The target is a bacterial SpoVG family protein.

Target sequence: MDWKVEIKKFYPFMLKMKNAILLGYADVVIDNLIEVRGIKLLKKDNGGVFILPPSVQTKEGTFSEVVKFVNLKLREKVRKTLSEYYKENYGNL

Starting nanobody, numbered sequentially along the chain: QLQLVESGGGLVQAGGSMRLSCAASRNIADLIMGWHRQAPGKQRELVAKIFRDATLYADSVKGRFTISRDNTKNTVYLQMNSLKVEDTAVYYCAAHDPHAGKEYWGQGTQVTVSS

The two are predicted to dock like this:
């Protein structure tokens, strides 16, 4: 299955976290069917790049994920699309 | 272009709680929202900020203060618990548009913590 992943908007936002650096947020459209807002692009301390799905704040002040990429090929397509976009537009990972 | 109006300040005893609100005149979903404070004779300092699902707090308020937002109401909140006399300050709501490079400030609301 060959997915069309389109980056609608990217928000650079750097934040050092426990074992990674948040690089920013992306809003993506998949196959012109669904828009997922707030996918996080992160860099591991050891250099790898990964994504996390969007989350919402609970009443207790913690965050809970509201999207899950159950198809691993789709998740990899989204990760690769964002990684390539970031390299092209911001230069360094 | 963007108006920010703080409310909820006032007098509170040490150890008490208070919730500040910041109403925005337009959609804030894509803005970095935050709270700053300025005590008499001191420089304004960041208290907390929120963007999407990321939050950041000054060390002096971690574990006591919680920033949150409700984009459907264009409102940002600051829940302040376990208040100390040193939290006494004017609290300002701020917004930063990362694409336009613009910053917006509210007029401030006084928080006074009495012993």

All structures and effects on binding described here are computed predictions, not measurements.

The first design combines A29S in the nanobody's CDR1 with R52F in CDR2, and it is expected to enhance affinity. Where A29 had no stable contact, the serine hydrogen-bonds to target R37. F52 gives up the arginine's salt bridge to target D27, but still lies against target Y11 and Y25 and adds G38, surroundings that plausibly suit an aromatic ring. Nearby, binder D30 trades its hydrogen bond to target Y11 for a salt bridge to K9, and binder F51 loses a backbone hydrogen bond to target Y25. Either mutation could account for the gain. Both are carried forward in the incumbent, the best design so far.

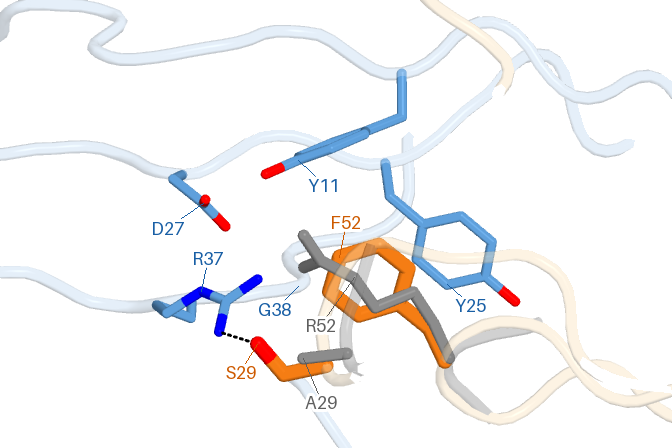
R52F and A29S with target Y11, Y25, D27, R37 and G38; old side chains are gray, new ones orange and target residues blue. Only one of the repeated predictions is pictured each time, with dashes for its possible hydrogen bonds; the discussion ignores those that don't recur across predictions.

Next come D30Y in CDR1 and H99L in CDR3, a pair predicted to be harmless. The tyrosine stays against target Y11 but cannot keep the aspartate's salt bridge to K9. Leucine rests on target K9 and Y11 just as histidine did. The salt bridge therefore seems dispensable in this setting, but with nothing gained, the incumbent stays.

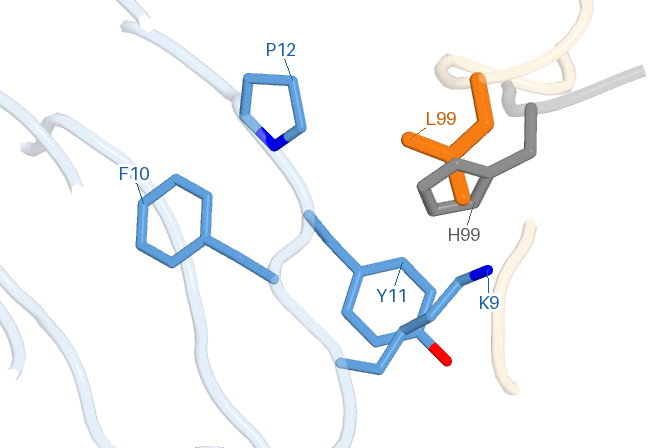
H99L beside target K9, F10, Y11 and P12.

With I50S and F52V, both in CDR2, the nanobody is expected to be a far weaker binder. It cannot be placed reliably on the target, so only the old contacts offer clues. I50 merely grazed target Q57, whereas F52 covered Y11, Y25 and G38. Valine may be too short to span that patch, and a small polar serine at 50 may also weaken the nanobody's own packing.

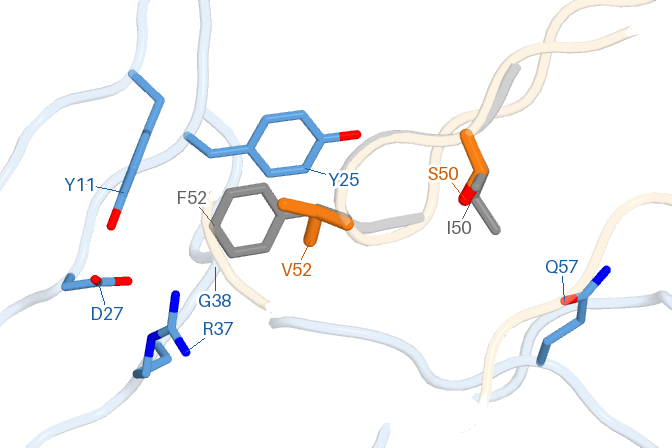
F52V and I50S, laid onto the incumbent's pose, with target Y11, Y25, D27, R37, G38 and Q57.

Pairing D30N with the CDR2 mutation D53E is predicted to be very harmful, and no dependable binding pose emerges. In the incumbent, D53 forms a salt bridge with target K40, hydrogen-bonds to Y25 and the backbone of S55, and sits against F63. Glutamate keeps the charge, but its extra methylene could upset this closely fitted network. Asparagine at 30 meanwhile removes the charge that paired with target K9.

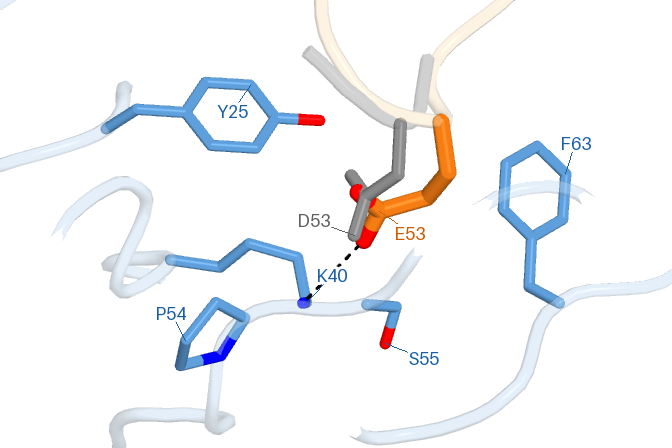
D53E among target Y25, K40, P54, S55 and F63.

A design carrying D30V and A54I underperforms badly in silico. A54, in CDR2, touched target F13 while its backbone hydrogen-bonded to Y25. The new contacts are uncertain, but a backbone that comes so close may leave little room for a branched isoleucine. Valine at 30 also cannot form the salt bridge to target K9.

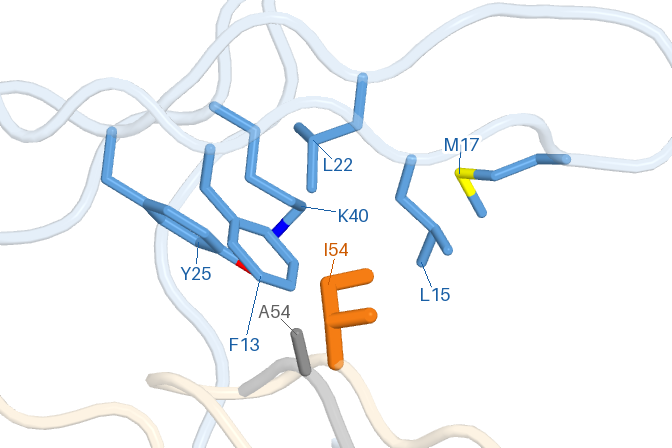
A54I with target F13, L15, M17, L22, Y25 and K40.

D30Y together with F52I is expected to reduce affinity sharply. Of the target residues that F52 reached, isoleucine retains Y25 and loses Y11 and G38. Y30 again touches target Y11 without bridging to K9, and a restored backbone hydrogen bond from binder F51 to target Y25 does not compensate. Since D30Y was tolerated alongside H99L, suspicion falls mainly on the shorter reach of isoleucine.

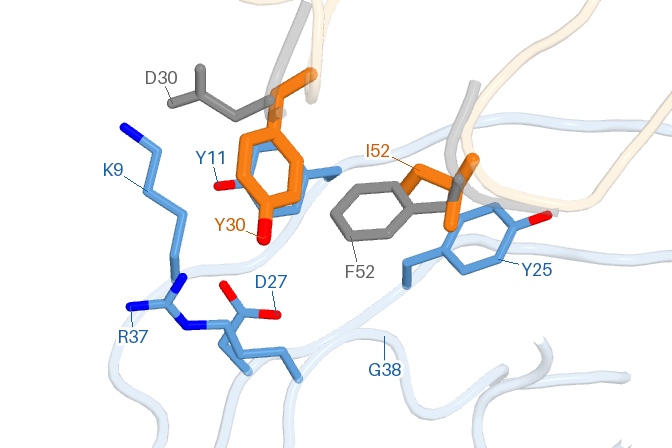
F52I and D30Y near target K9, Y11, Y25, D27, R37 and G38.

Mutating CDR2 with F52T and A54Y gives what is expected to be a much weaker binder, with no trustworthy placement on the target. Threonine removes the ring that lay on target Y11 and Y25, while tyrosine adds bulk where alanine met target F13. An aromatic ring at 54 apparently cannot stand in for one at 52, though either change alone might explain the loss.

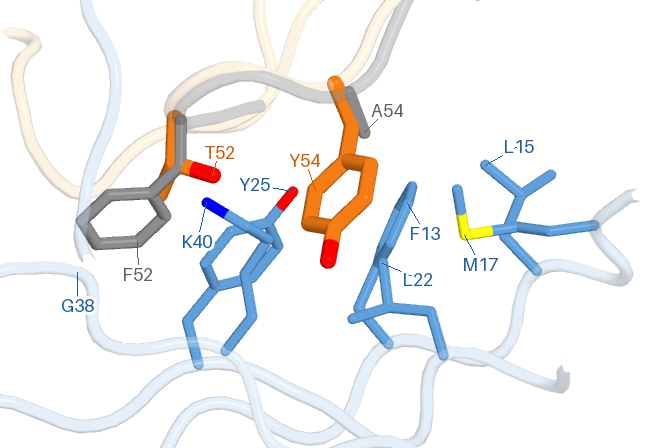
A54Y and F52T, superimposed on the incumbent's pose, with target F13, L15, M17, L22, Y25, G38 and K40.

The CDR2 mutations D53F and T55H are predicted to do substantial harm. Phenylalanine can reproduce neither the aspartate's salt bridge to target K40 nor its side-chain hydrogen bonds, and histidine may fit poorly where threonine leaned on target F63. These are inferences from the incumbent, because the new complex is too uncertain to interpret.

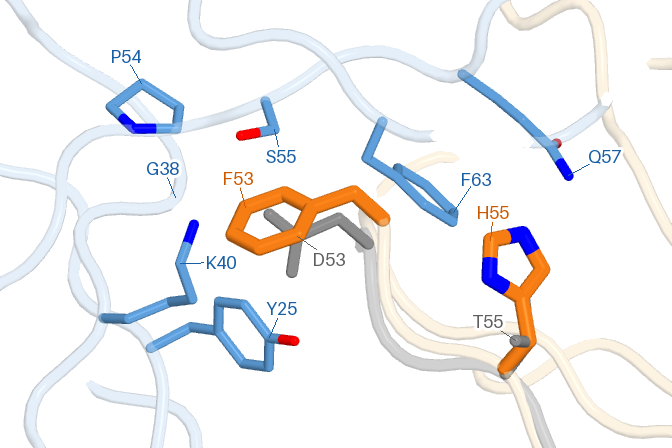
D53F and T55H, laid onto the incumbent's pose, with target Y25, G38, K40, P54, S55, Q57 and F63.

In CDR1, D30Y is now joined by I32D, and expected affinity falls steeply. No convincing pose is found. I32 provided a hydrophobic partner for the ring of target F13, and aspartate would bring a charge that is costly to bury there. Given the earlier tolerance of Y30, that mismatch is the likelier cause.

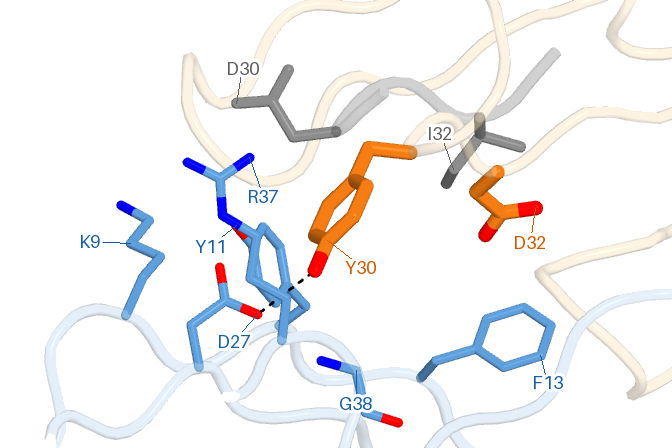
D30Y and I32D with target K9, Y11, F13, D27, R37 and G38.

Combining S29E with A54G is predicted to be strongly harmful, and leaves the binding mode unresolved. S29 hydrogen-bonded to target R37; glutamate might seem a natural partner for arginine, but could be too long for this spot. Glycine removes the methyl group beside target F13 and may loosen the backbone that bonds to Y25. The two effects cannot be separated.

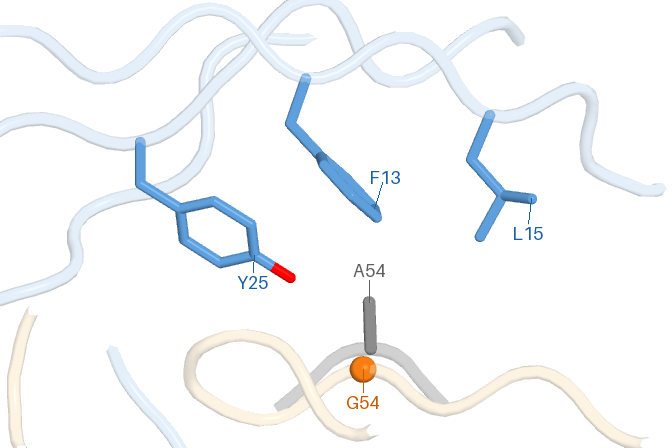
A54G, overlaid on the incumbent's pose, with target F13, L15 and Y25.

The design with I50L and D53E underperforms by a wide margin in silico. Glutamate preserves the salt bridge to target K40 and the hydrogen bond to Y25, but loses contact with S55, including the bond to its backbone. Leucine drops the faint touch of I50 on target Q57. Elsewhere, binder T55 leaves target F63, and framework residue I67 loses its backbone hydrogen bond to target Q57. Both designs containing E53 fare poorly, suggesting that length matters here as well as charge.

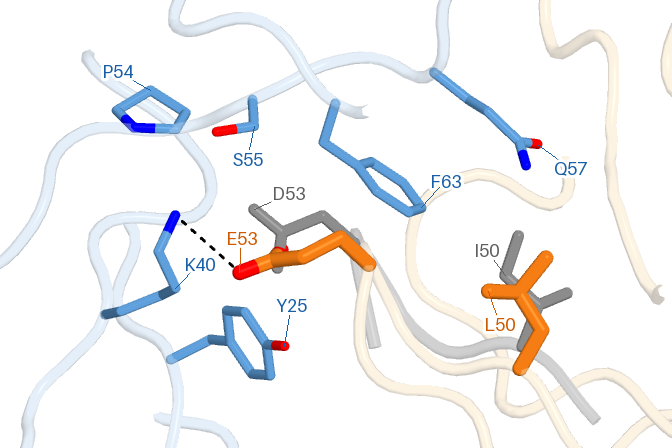
D53E and I50L beside target Y25, K40, P54, S55, Q57 and F63.

Introducing F52R and the CDR3 mutation P98L leaves predicted affinity about unchanged. Arginine loses target G38 but still lies along Y11 and Y25, and it recovers the salt bridge to D27. Binder D30 switches back from its salt bridge with target K9 to a hydrogen bond with Y11. Leucine only brushes target Y11 and P12, where proline had no lasting contact. Arginine's long chain and flat tip may substitute for a ring in this setting, but the incumbent is retained.

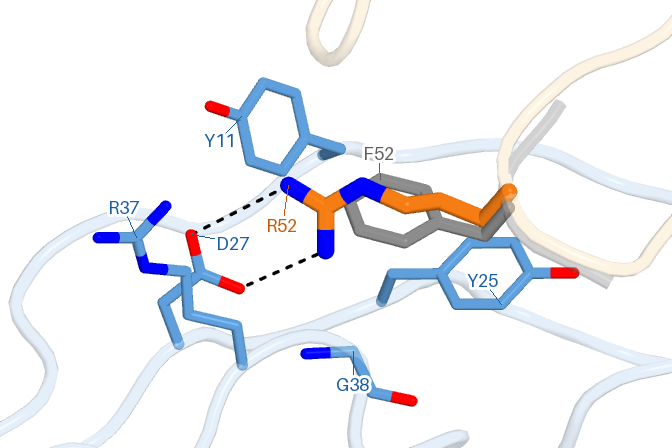
F52R with target Y11, Y25, D27, R37 and G38.

F51P and F52M, neighbors in CDR2, are expected to reduce affinity greatly, and the design has no reliable pose. F51 nestled among target Y11, F13 and Y25, with F52 sharing both tyrosines. Replacing both rings probably strips away much of the aromatic packing, and proline may distort the backbone as well. Whether methionine alone would be tolerated remains open.

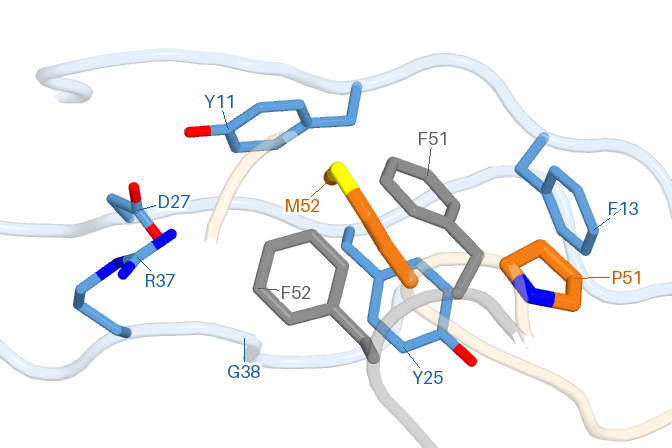
F52M and F51P, laid onto the incumbent's pose, with target Y11, F13, Y25, D27, R37 and G38.

When D30Y is paired with H99Q, the predicted effect is neutral. Y30 again keeps target Y11 and forfeits the salt bridge to K9. Glutamine loses the histidine's contact with target Y11 but hydrogen-bonds to K9. These exchanges may roughly cancel, and neither mutation is kept.

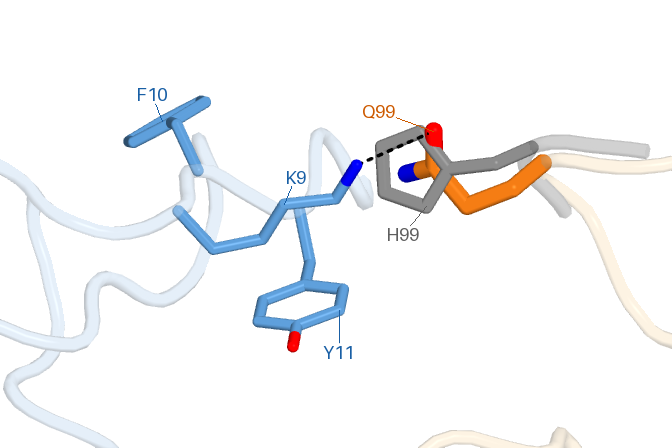
H99Q next to target K9, F10 and Y11.

L56D in CDR2 and H99N in CDR3 are together predicted to be helpful. Aspartate settles against target L15, which leucine hardly reached. Asparagine exchanges the histidine's packing on target K9 and Y11 for a hydrogen bond to the backbone of F10, a good use of a short amide beside a strand. Other binder residues also engage: K49 meets target F13, P98 meets target P12, and F51 regains its backbone hydrogen bond to target Y25. A closer overall fit may explain the gain, though neither mutation can be credited alone. This design becomes the incumbent.

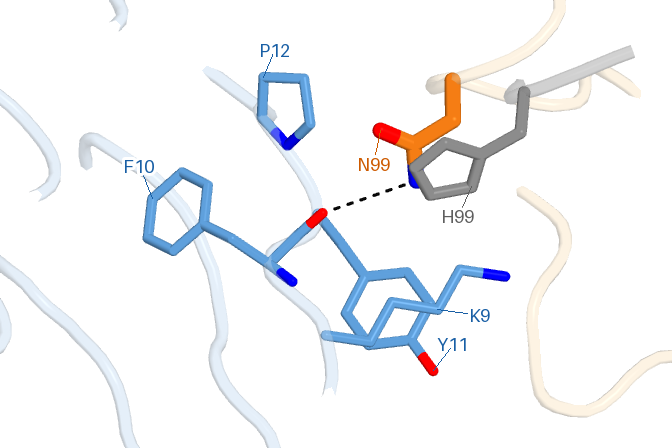
H99N with target K9, F10, Y11 and P12.

On this background, F52R with P98V is expected to make a far weaker binder. Arginine again bridges to target D27 and keeps Y11 and Y25, but gives up the phenylalanine's contacts with R37 and G38. Valine touches only target P12, whereas proline in the incumbent also reaches Y11. Three further links disappear: binder D30 to target K9, binder K49 to target F13, and binder N99 to the backbone of target F10. Since R52 was tolerated earlier, the cause may be the valine, or a fit that now depends more on F52 and P98.

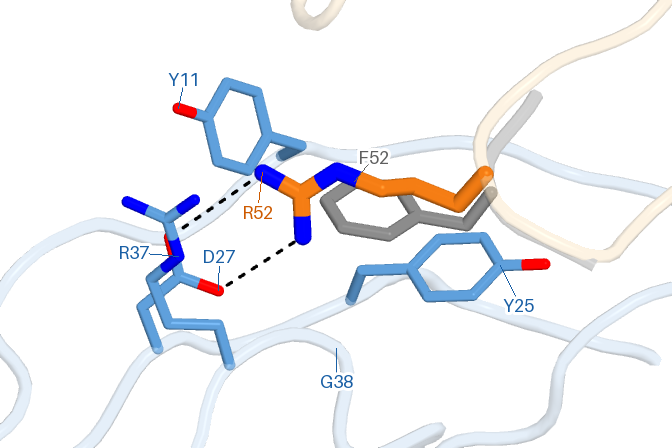
F52R among target Y11, Y25, D27, R37 and G38.

The mutations I32N and N99W yield a design that underperforms severely in silico and cannot be positioned with confidence. Asparagine at 32 puts a polar group where isoleucine met target F13, echoing I32D. At 99, a bulky tryptophan replaces the small amide that bonded to the backbone of target F10. Either could be responsible.

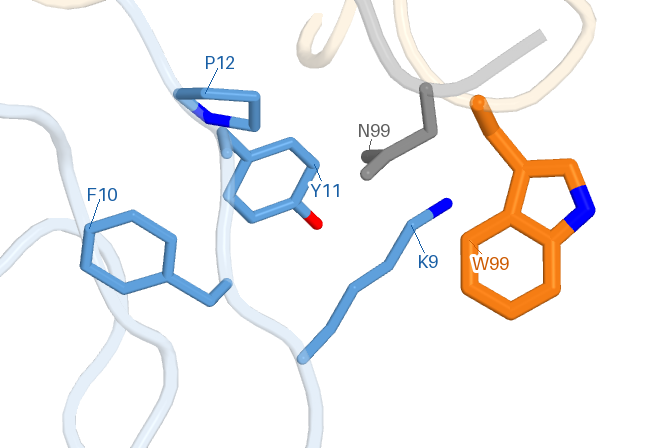
N99W, superimposed on the incumbent's pose, with target K9, F10, Y11 and P12.

The best design overall carries A29S, R52F, L56D and H99N. It is expected to be a much stronger binder than the starting nanobody, and its interface is modelled with moderate confidence.

Final sequence: QLQLVESGGGLVQAGGSMRLSCAASRNISDLIMGWHRQAPGKQRELVAKIFFDATDYADSVKGRFTISRDNTKNTVYLQMNSLKVEDTAVYYCAAHDPNAGKEYWGQGTQVTVSS

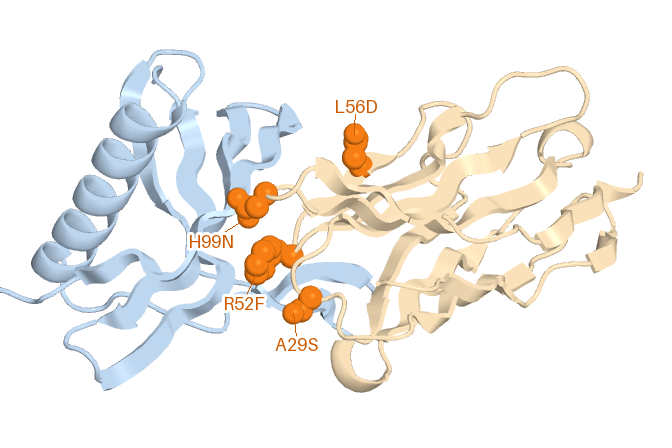
The whole final complex, with the target pale blue, the binder pale orange and side chains that differ from the start as orange spheres.

Against this target, the predictions favor a binder that covers the aromatic strand residues Y11, F13 and Y25 with large hydrophobic side chains. Binder F51 and F52 supply rings, and I32 adds a nonpolar partner for target F13. Arginine can serve at 52 in some settings, but every design with valine, isoleucine or threonine there fares poorly, as do those with a polar residue at 32. Beside this patch, the predictions favor aspartate at binder position 53, linking target K40, Y25 and the S55 backbone, followed by alanine at 54. They argue against a longer or aromatic residue at 53, bulk or glycine at 54, and proline at 51.

Around the edge, the favored residues are mostly short and polar: binder S29 for target R37, binder N99 for the backbone of target F10, and binder D56 beside target L15, with P98 retained next to N99. Binder D30 pairs with target K9 and R37 in the best design, yet appears more replaceable than the CDR2 core. Because mutations always came in pairs, each of these preferences is an inference from predicted outcomes.